# Mutational analysis of a nanobody designed against a HicB-like antitoxin

The target was a HicB-like antitoxin domain-containing protein from Paenibacillaceae. Its binding site spanned strands, loops and a helical surface, with leucines set among polar and charged residues.

Target sequence: MKKEYCFPAVLDFTGRHIAITFPDLDEALSQADSVEQALQRASDVLRLTLESRMDDNEPIPTPTPLQLIELAAGQRTILVTCSLNEKIKYDKKTLTLPHDLNVAAEAAGINFSQILQRALREELEQQ

Starting nanobody (VHH): EVQLVESGGGLVKPGGSLRLSCAASGFTFSDYVMAWFRQAPGKEREFVSAILDDGITSYVDSVKGRFTISRDNAKNSLYLQMNSLRAEDTAVYYCAAADFSSRKSNFYDYWGQGTLVTVSS

Co-folded model of the target and the binder:
């Protein structure tokens, strides 16, 4: 069962790229080269941020009402939505990798599942 | 080969200051969002601060007004000035980089090995 989330984002047009920030989610940052791309990336970063907080049992804040968001010159607000499954289905895969890579990755504290998910999403986007 | 190397960690008394550095190589530094994360013993890694290529910054609430993130794109370096340090700031601090200019995901692609900051009375 999916749940809908809606958070305000701030688009900043003053730099080389359109900067995307979320007043309620400090770690949710992105950038884009067009408004269309900004809408897509804002939705993606919102989803990824909320998923990460849920996985880590971190609180999901109540969105700040639009009228309370302070804007600087060159900034605009948008409302960004995403849908999340109440329970994400996870599959297990048994994989092999070079021994030296495995040892180095473990020593670096790398989350193998998270890296795999990111790489697969990137590959699927290029199709 | 991408490398992120943190330095500047150490032992400091509460109320003291430290400046962390992250030297980056192997990618076009100015195209990346740069960030600091930290991991205290027994806790999950948490976001501290990020800075976009145009200089827009974000901070977790617990460090606002005390920490200042900055970058020097000419030197491929990221910095974190930490003032008014508290015991709860004790953690391993990680430098991270994300490329949002391509088709890659919005996750941070590259991570350093970390530098330890200990705040102890």
């Amino acid at each position: 069962m999916k749940k809908e989330y809606c958070f305000p984002a701030v688009l900043d047009f003053t730099g080389r790229h359109i900067a995307i920030t979320f007043p309620d989610l400090d770690e949710a940052l992105s950038q884009a080269d067009s408004v269309e791309q900004a809408l897509q990336r804002a939705s993606d970063v919102l989803r990824l941020t909320l998923e990460s907080r849920m996985d880590d049992n971190e609180p999901i804040p109540t969105p700040t009402p639009l009228q309370l968001i302070e804007l600087a010159a060159g900034q605009r607000t948008i409302l960004v939505t995403c849908s999340l499954n109440e329970k994400i289905k996870y599959d297990k895969k048994t994989l092999t990798l070079p021994h030296d890579l495995n040892v180095a990755a473990e020593a670096a504290g790398i989350n193998f599942s998270q890296i795999l998910q990111r790489a697969l999403r990137e590959e699927l986007e290029q199709q | 080969e991408v490398q992120l190397v943190e330095s500047g960690g150490g032992l400091v008394k509460p109320g003291g200051s430290l400046r962390l550095s992250c030297a980056a190589s192997g990618f076009t530094f100015s195209d990346y969002v740069m960030a600091w994360f930290r991991q205290a013993p027994g806790k999950e890694r948490e976001f501290v601060s990020a800075i976009l290529d145009d200089g827009i910054t974000s901070y977790v609430d617990s460090v606002k007004g005390r920490f200042t993130i900055s970058r020097d794109n000419a030197k491929n370096s990221l910095y974190l000035q930490m003032n008014s340090l508290r015991a709860e700031d004790t953690a391993v601090y990680y430098c991270a980089a994300a490329d949002f200019s391509s088709r890659k995901s919005n996750f941070y692609d590259y991570w350093g090995q970390g530098t330890l900051v200990t705040v102890s009375s």

All structures and effects on binding described here were predicted by computation, and none was measured. Residues are numbered sequentially along each chain, not by an antibody scheme.

In the starting model, the binder's CDR2 covered target Ala19 and Leu29, framework Phe47 lay against target Asp26 and Glu27, and CDR3 reached target Ser30, Gln31, Arg41 and Leu48. Each mutant was built from and compared with the current lead, initially this design.

## F100K

Binder Phe100, in CDR3, packed against target Ser30 and Gln31 and hydrogen-bonded through its backbone to Arg41. Replacing it with lysine was predicted to destabilize the complex severely, and the mutation was dropped. No reliable binding geometry emerged. A positive charge near target Arg41 may have been repelled.

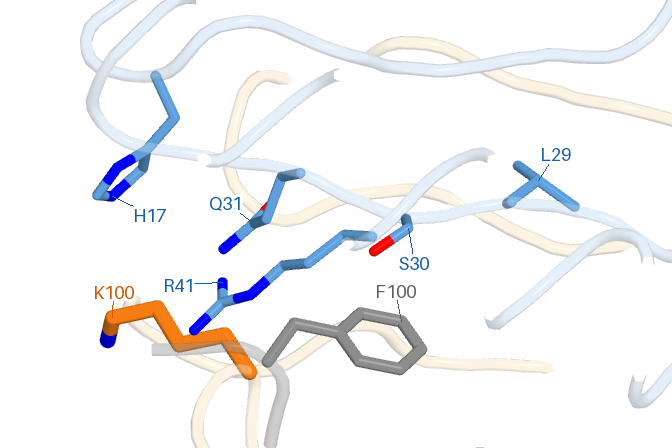
F100K laid onto the current lead's pose near target Ser30, Gln31 and Arg41, with the old side chain gray, the new one orange and target residues blue. Here and below, any dashes link polar atoms that lie close in one sampled model; the text follows the consensus of the predictions, so the two can differ.

## S58T+K104R+F107P

In the binder, CDR2 Ser58 hydrogen-bonded to the target's Asp26 backbone and touched Leu29. In CDR3, Lys104 had no steady partner and Phe107 rested on target Leu48. The combination was computed to be unfavorable and was not kept. The mutant could not be placed with confidence, and no single mutation could be blamed.

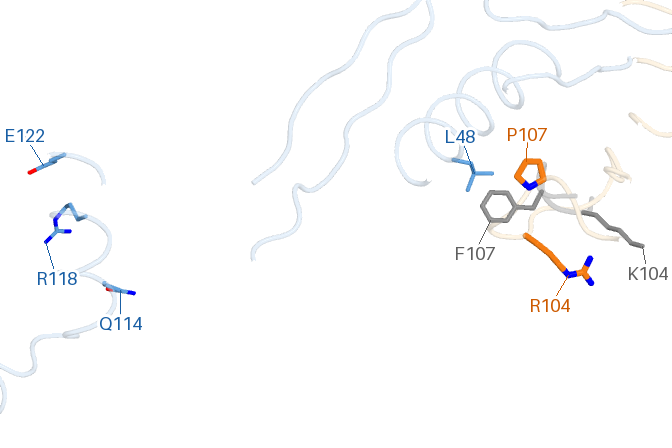
F107P and K104R with target Leu48, Gln114, Arg118 and Glu122.

## D31Y+F100N+R103W

This mutant replaced binder Phe100 together with CDR1 Asp31, which grazed target Gln31, and CDR3 Arg103, which made no lasting contact. It was predicted to destabilize the complex, so the current lead stood. Its pose was uncertain. Lost packing at position 100 or the bulk of two new aromatic side chains could have contributed.

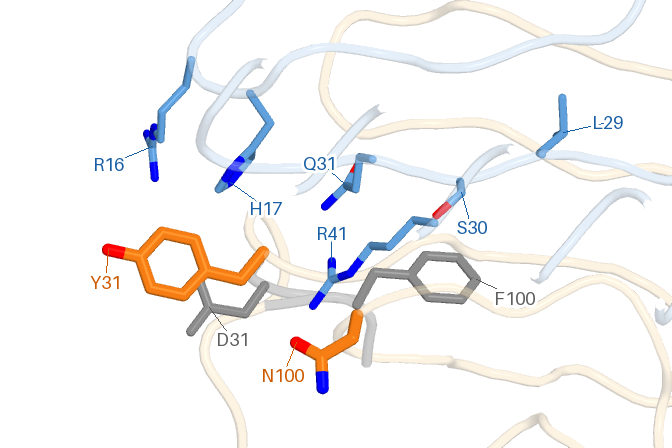
F100N and D31Y with target Arg16, Ser30, Gln31 and Arg41.

## F100T

Threonine replaced the binder's Phe100 ring beside target Ser30 and Gln31. Predicted stability was essentially unchanged, and phenylalanine was retained. Thr100 still touched target Ser30 and hydrogen-bonded to Arg41. Elsewhere, binder Val33 met target Leu29, and the backbone of binder Asp53 bonded to target Gln31. These gains may have offset the loss of the ring, which was apparently dispensable.

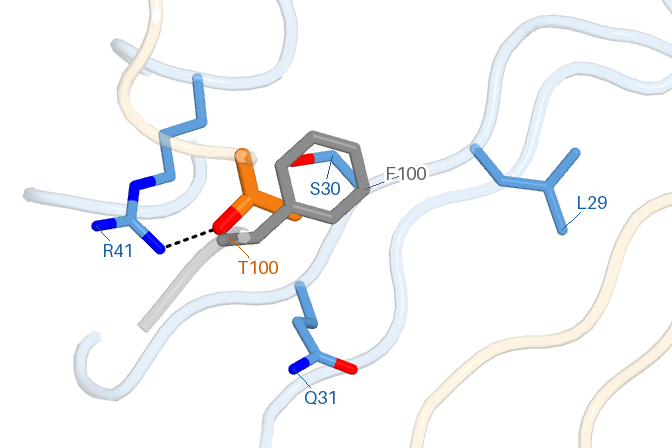
F100T with target Leu29, Ser30, Gln31 and Arg41.

## Y108F

Binder Tyr108, a CDR3 residue without a steady target contact, lost its hydroxyl group. This was computed to be strongly unfavorable, and tyrosine stayed. No dependable pose was obtained, and the starting contacts did not explain so large an effect.

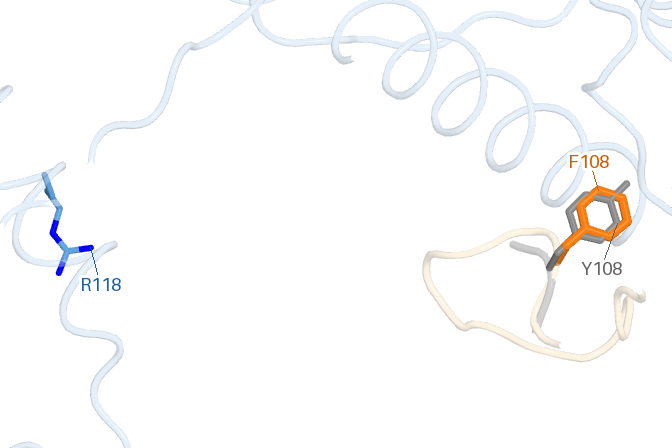
Y108F with target Arg118.

## S58N

Asparagine replaced binder Ser58, the CDR2 partner of target Leu29 and the Asp26 backbone. The computed effect was about neutral, leaving the current lead in place. Asn58 preserved both interactions and also packed against Asp26, while binder Phe107 gained contact with target Glu27. Either small polar side chain seemed able to supply the hydrogen bond.

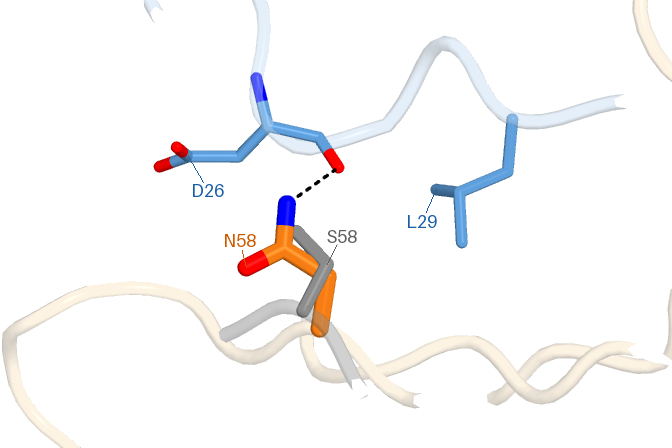
S58N with target Asp26 and Leu29.

## D109W

Binder Asp109 in CDR3, which had no consistent target partner, became tryptophan. A large destabilization of the complex was predicted, and the mutant was set aside. Its placement was unresolved, and contacts offered no explanation. Exchanging a small acid for a bulky ring might have altered the loop's shape.

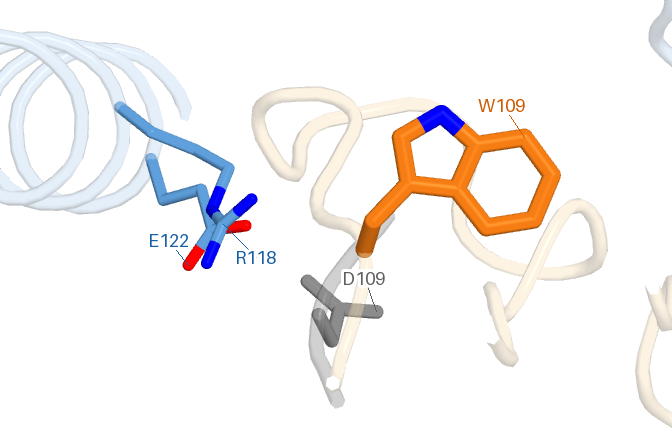
D109W laid onto the current lead's pose, with target Arg118 and Glu122.

## A50I

The methyl group of binder Ala50, in CDR2, sat against target Leu29. Isoleucine here was computed to be highly unfavorable and was not adopted. No trustworthy pose resulted, but the branched side chain plausibly needed more room than was available.

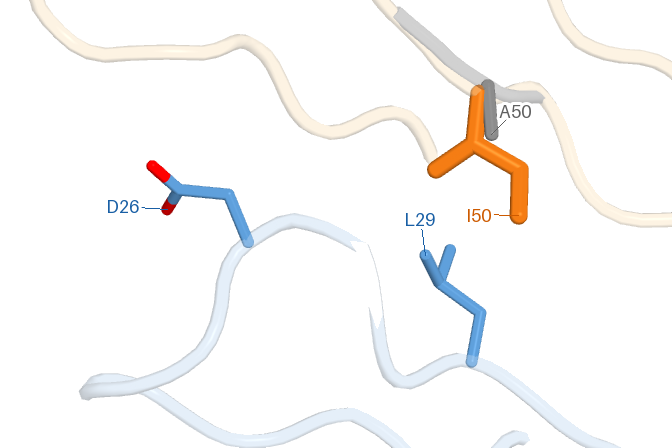
A50I superimposed on the current lead's pose, with target Asp26 and Leu29.

## A50K

Lysine put a long, positively charged side chain where binder Ala50 met target Leu29. It was predicted to destabilize the complex greatly, so alanine remained. The binding mode was uncertain. Any attraction to target Asp26 or Glu27 was presumably outweighed by crowding or by burying a charge.

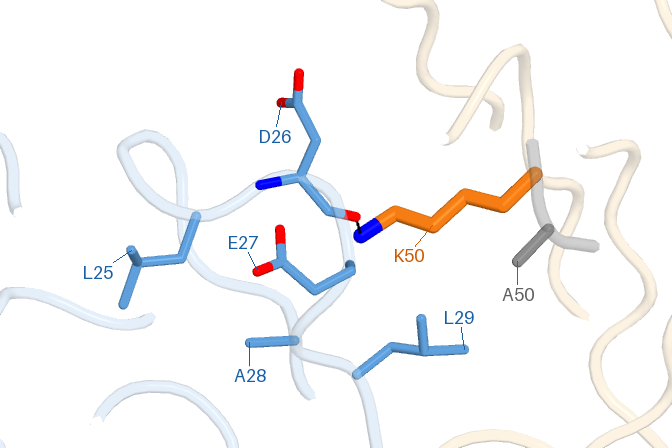
A50K with target Asp26, Glu27, Ala28 and Leu29.

## A50V

Valine added two methyl groups to binder Ala50, opposite target Leu29. The mutation was computed to be strongly unfavorable and was discarded. New contacts could not be assigned. That even a modest hydrophobic enlargement fared so poorly suggested a tight limit on size.

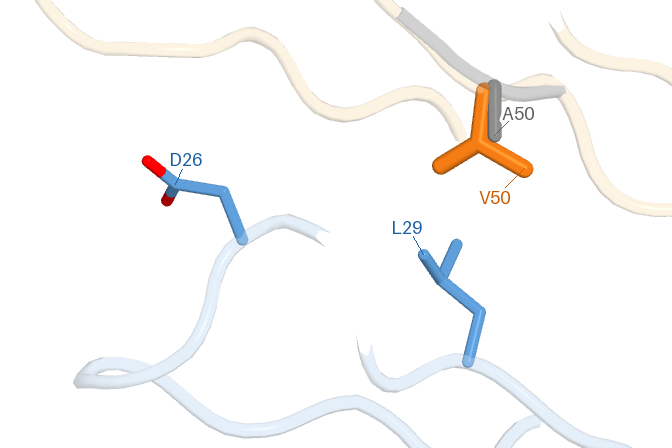
A50V laid onto the current lead's pose, with target Asp26 and Leu29.

## A50L+Y59F+S101L

Binder Ala50 was mutated along with CDR2 Tyr59 and CDR3 Ser101, which lightly brushed target Asp26 and Arg41, respectively. Together the mutations were predicted to destabilize the complex severely, and none was kept. No reliable pose was found. Crowding by Leu50 would fit the other results at that position, although its effect was not isolated.

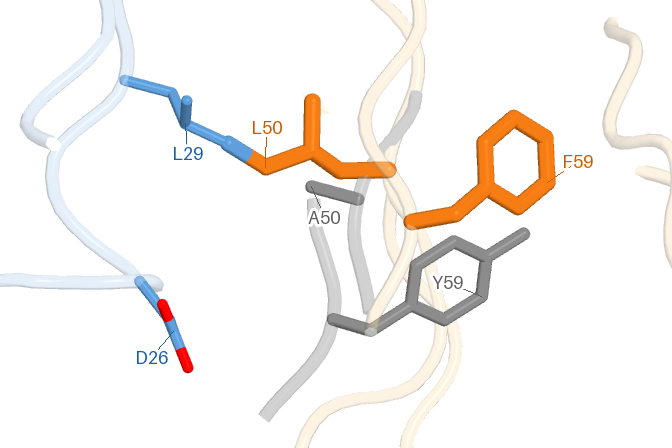
A50L and Y59F with target Asp26 and Leu29.

## Y59E

Glutamate replaced binder Tyr59, which made only marginal contact with target Asp26. The mutation was computed to be favorable, and this mutant became the current lead.

Glu59 itself still only grazed Asp26, and the gains lay elsewhere. Binder Val33 packed against target Leu29, binder Leu52 reached target Ser30, and binder Tyr108 hydrogen-bonded to the backbone of target Glu27. Like-charge approaches also disappeared, between binder Glu44 and target Asp56 and between binder Asp61 and target Asp26. The benefit therefore probably came from a shift in how the nanobody sat.

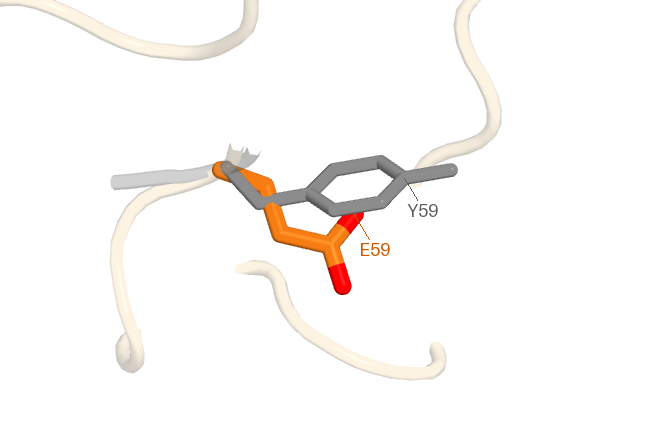
Y59E, with no target residue close enough to be drawn.

## S105R

In the Y59E background, binder Ser105 in CDR3 lay at the fringe of target Leu48. Arginine at this position was predicted to destabilize the complex markedly and was rejected. The mutant had no well-defined pose. A long, charged side chain may have been ill suited to this hydrophobic patch.

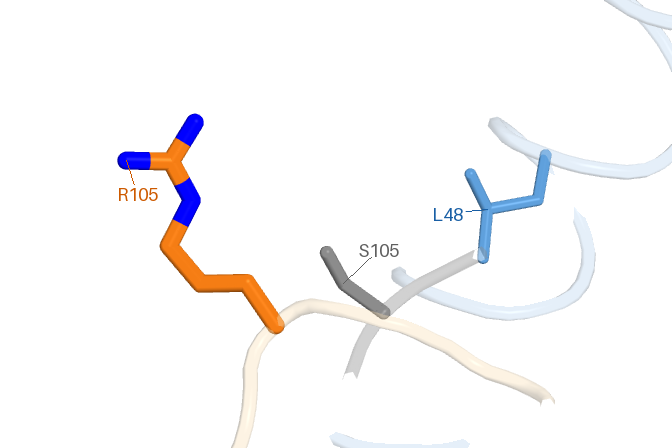
S105R with target Leu48.

## S102D+S105F+N106M

These binder CDR3 positions made only glancing contacts, Ser102 with target Asp44, and Ser105 and Asn106 with target Leu48. The triple mutant was computed to be very unfavorable, and the current lead was unchanged. Its contacts could not be established. Repulsion between binder Asp102 and target Asp44, or excess bulk near Leu48, were possible causes that could not be separated.

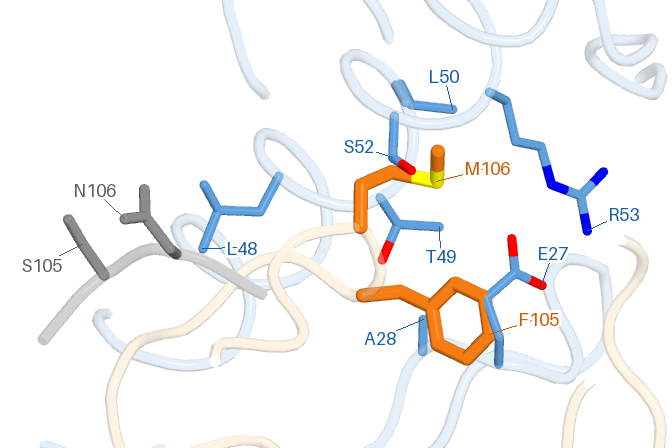
S105F and N106M laid onto the current lead's pose, with target Glu27, Leu48, Thr49 and Ser52.

## A98G+N106P+F107P

Within the current lead's CDR3, Ala98 had no steady target contact, Asn106 skimmed target Leu48, and Phe107 packed against target Ala28, Val45 and Leu48. Mutating all three was predicted to stabilize the complex greatly, and the mutations were carried forward.

Binder Pro106 now packed against target Leu48 and Ser52, Pro107 only brushed Ser52, and Gly98 still lacked a steady partner. Binder Arg103 gained a hydrogen bond to the target's Leu29 backbone and lay against Leu48. Binder Ile56 added contact with target Ala19, while binder Val33 lost target Leu29.

Proline restricts the backbone, whereas glycine permits unusual turns, so together they may have held CDR3 in a shape suited to the helix. No mutation could be credited alone. F107P had also appeared in an unfavorable mutant, which suggested that the accompanying mutations mattered.

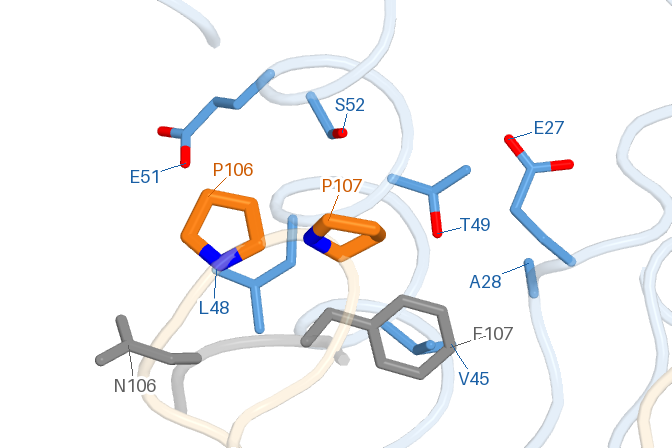
F107P and N106P with target Ala28, Val45, Leu48 and Ser52.

## Y59E+A98G+N106P+F107P

The best design overall carried these four mutations and was computed to be far more favorable than the start. Its interface was modelled with moderate confidence.

Final sequence: EVQLVESGGGLVKPGGSLRLSCAASGFTFSDYVMAWFRQAPGKEREFVSAILDDGITSEVDSVKGRFTISRDNAKNSLYLQMNSLRAEDTAVYYCAAGDFSSRKSPPYDYWGQGTLVTVSS

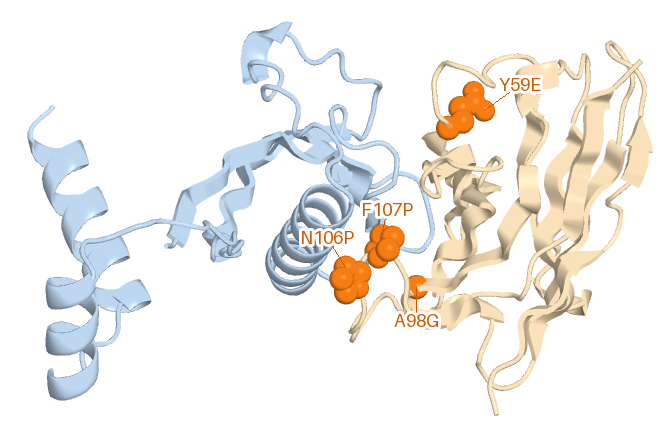
The whole final complex, with the target pale blue, the binder pale orange and side chains that differ from the start as orange spheres.

The predictions favored a binder that fitted closely around target Leu29, with a very small side chain at position 50, hydrophobic Leu52 and Ile56 covering the neighboring strand surface, and serine or asparagine at 58 bonding to the target's Asp26 backbone. Binder Phe47 lay over target Asp26 and Glu27, and binder Tyr108 offered its hydroxyl to the Glu27 backbone. Position 100 accepted phenylalanine or threonine beside target Ser30 and Arg41. At target Leu48, the preferred CDR3 combined Gly98, Pro106 and Pro107, with Pro106 and Arg103 doing the packing. Binder Glu59 appeared to help indirectly.

The predictions disfavored enlarging binder Ala50, placing lysine at 100 or arginine at 105, removing the Tyr108 hydroxyl, and putting tryptophan at 109. Binder Glu44 again lay near target Asp56 in the final model, a possible repulsion that no mutation at that position tested.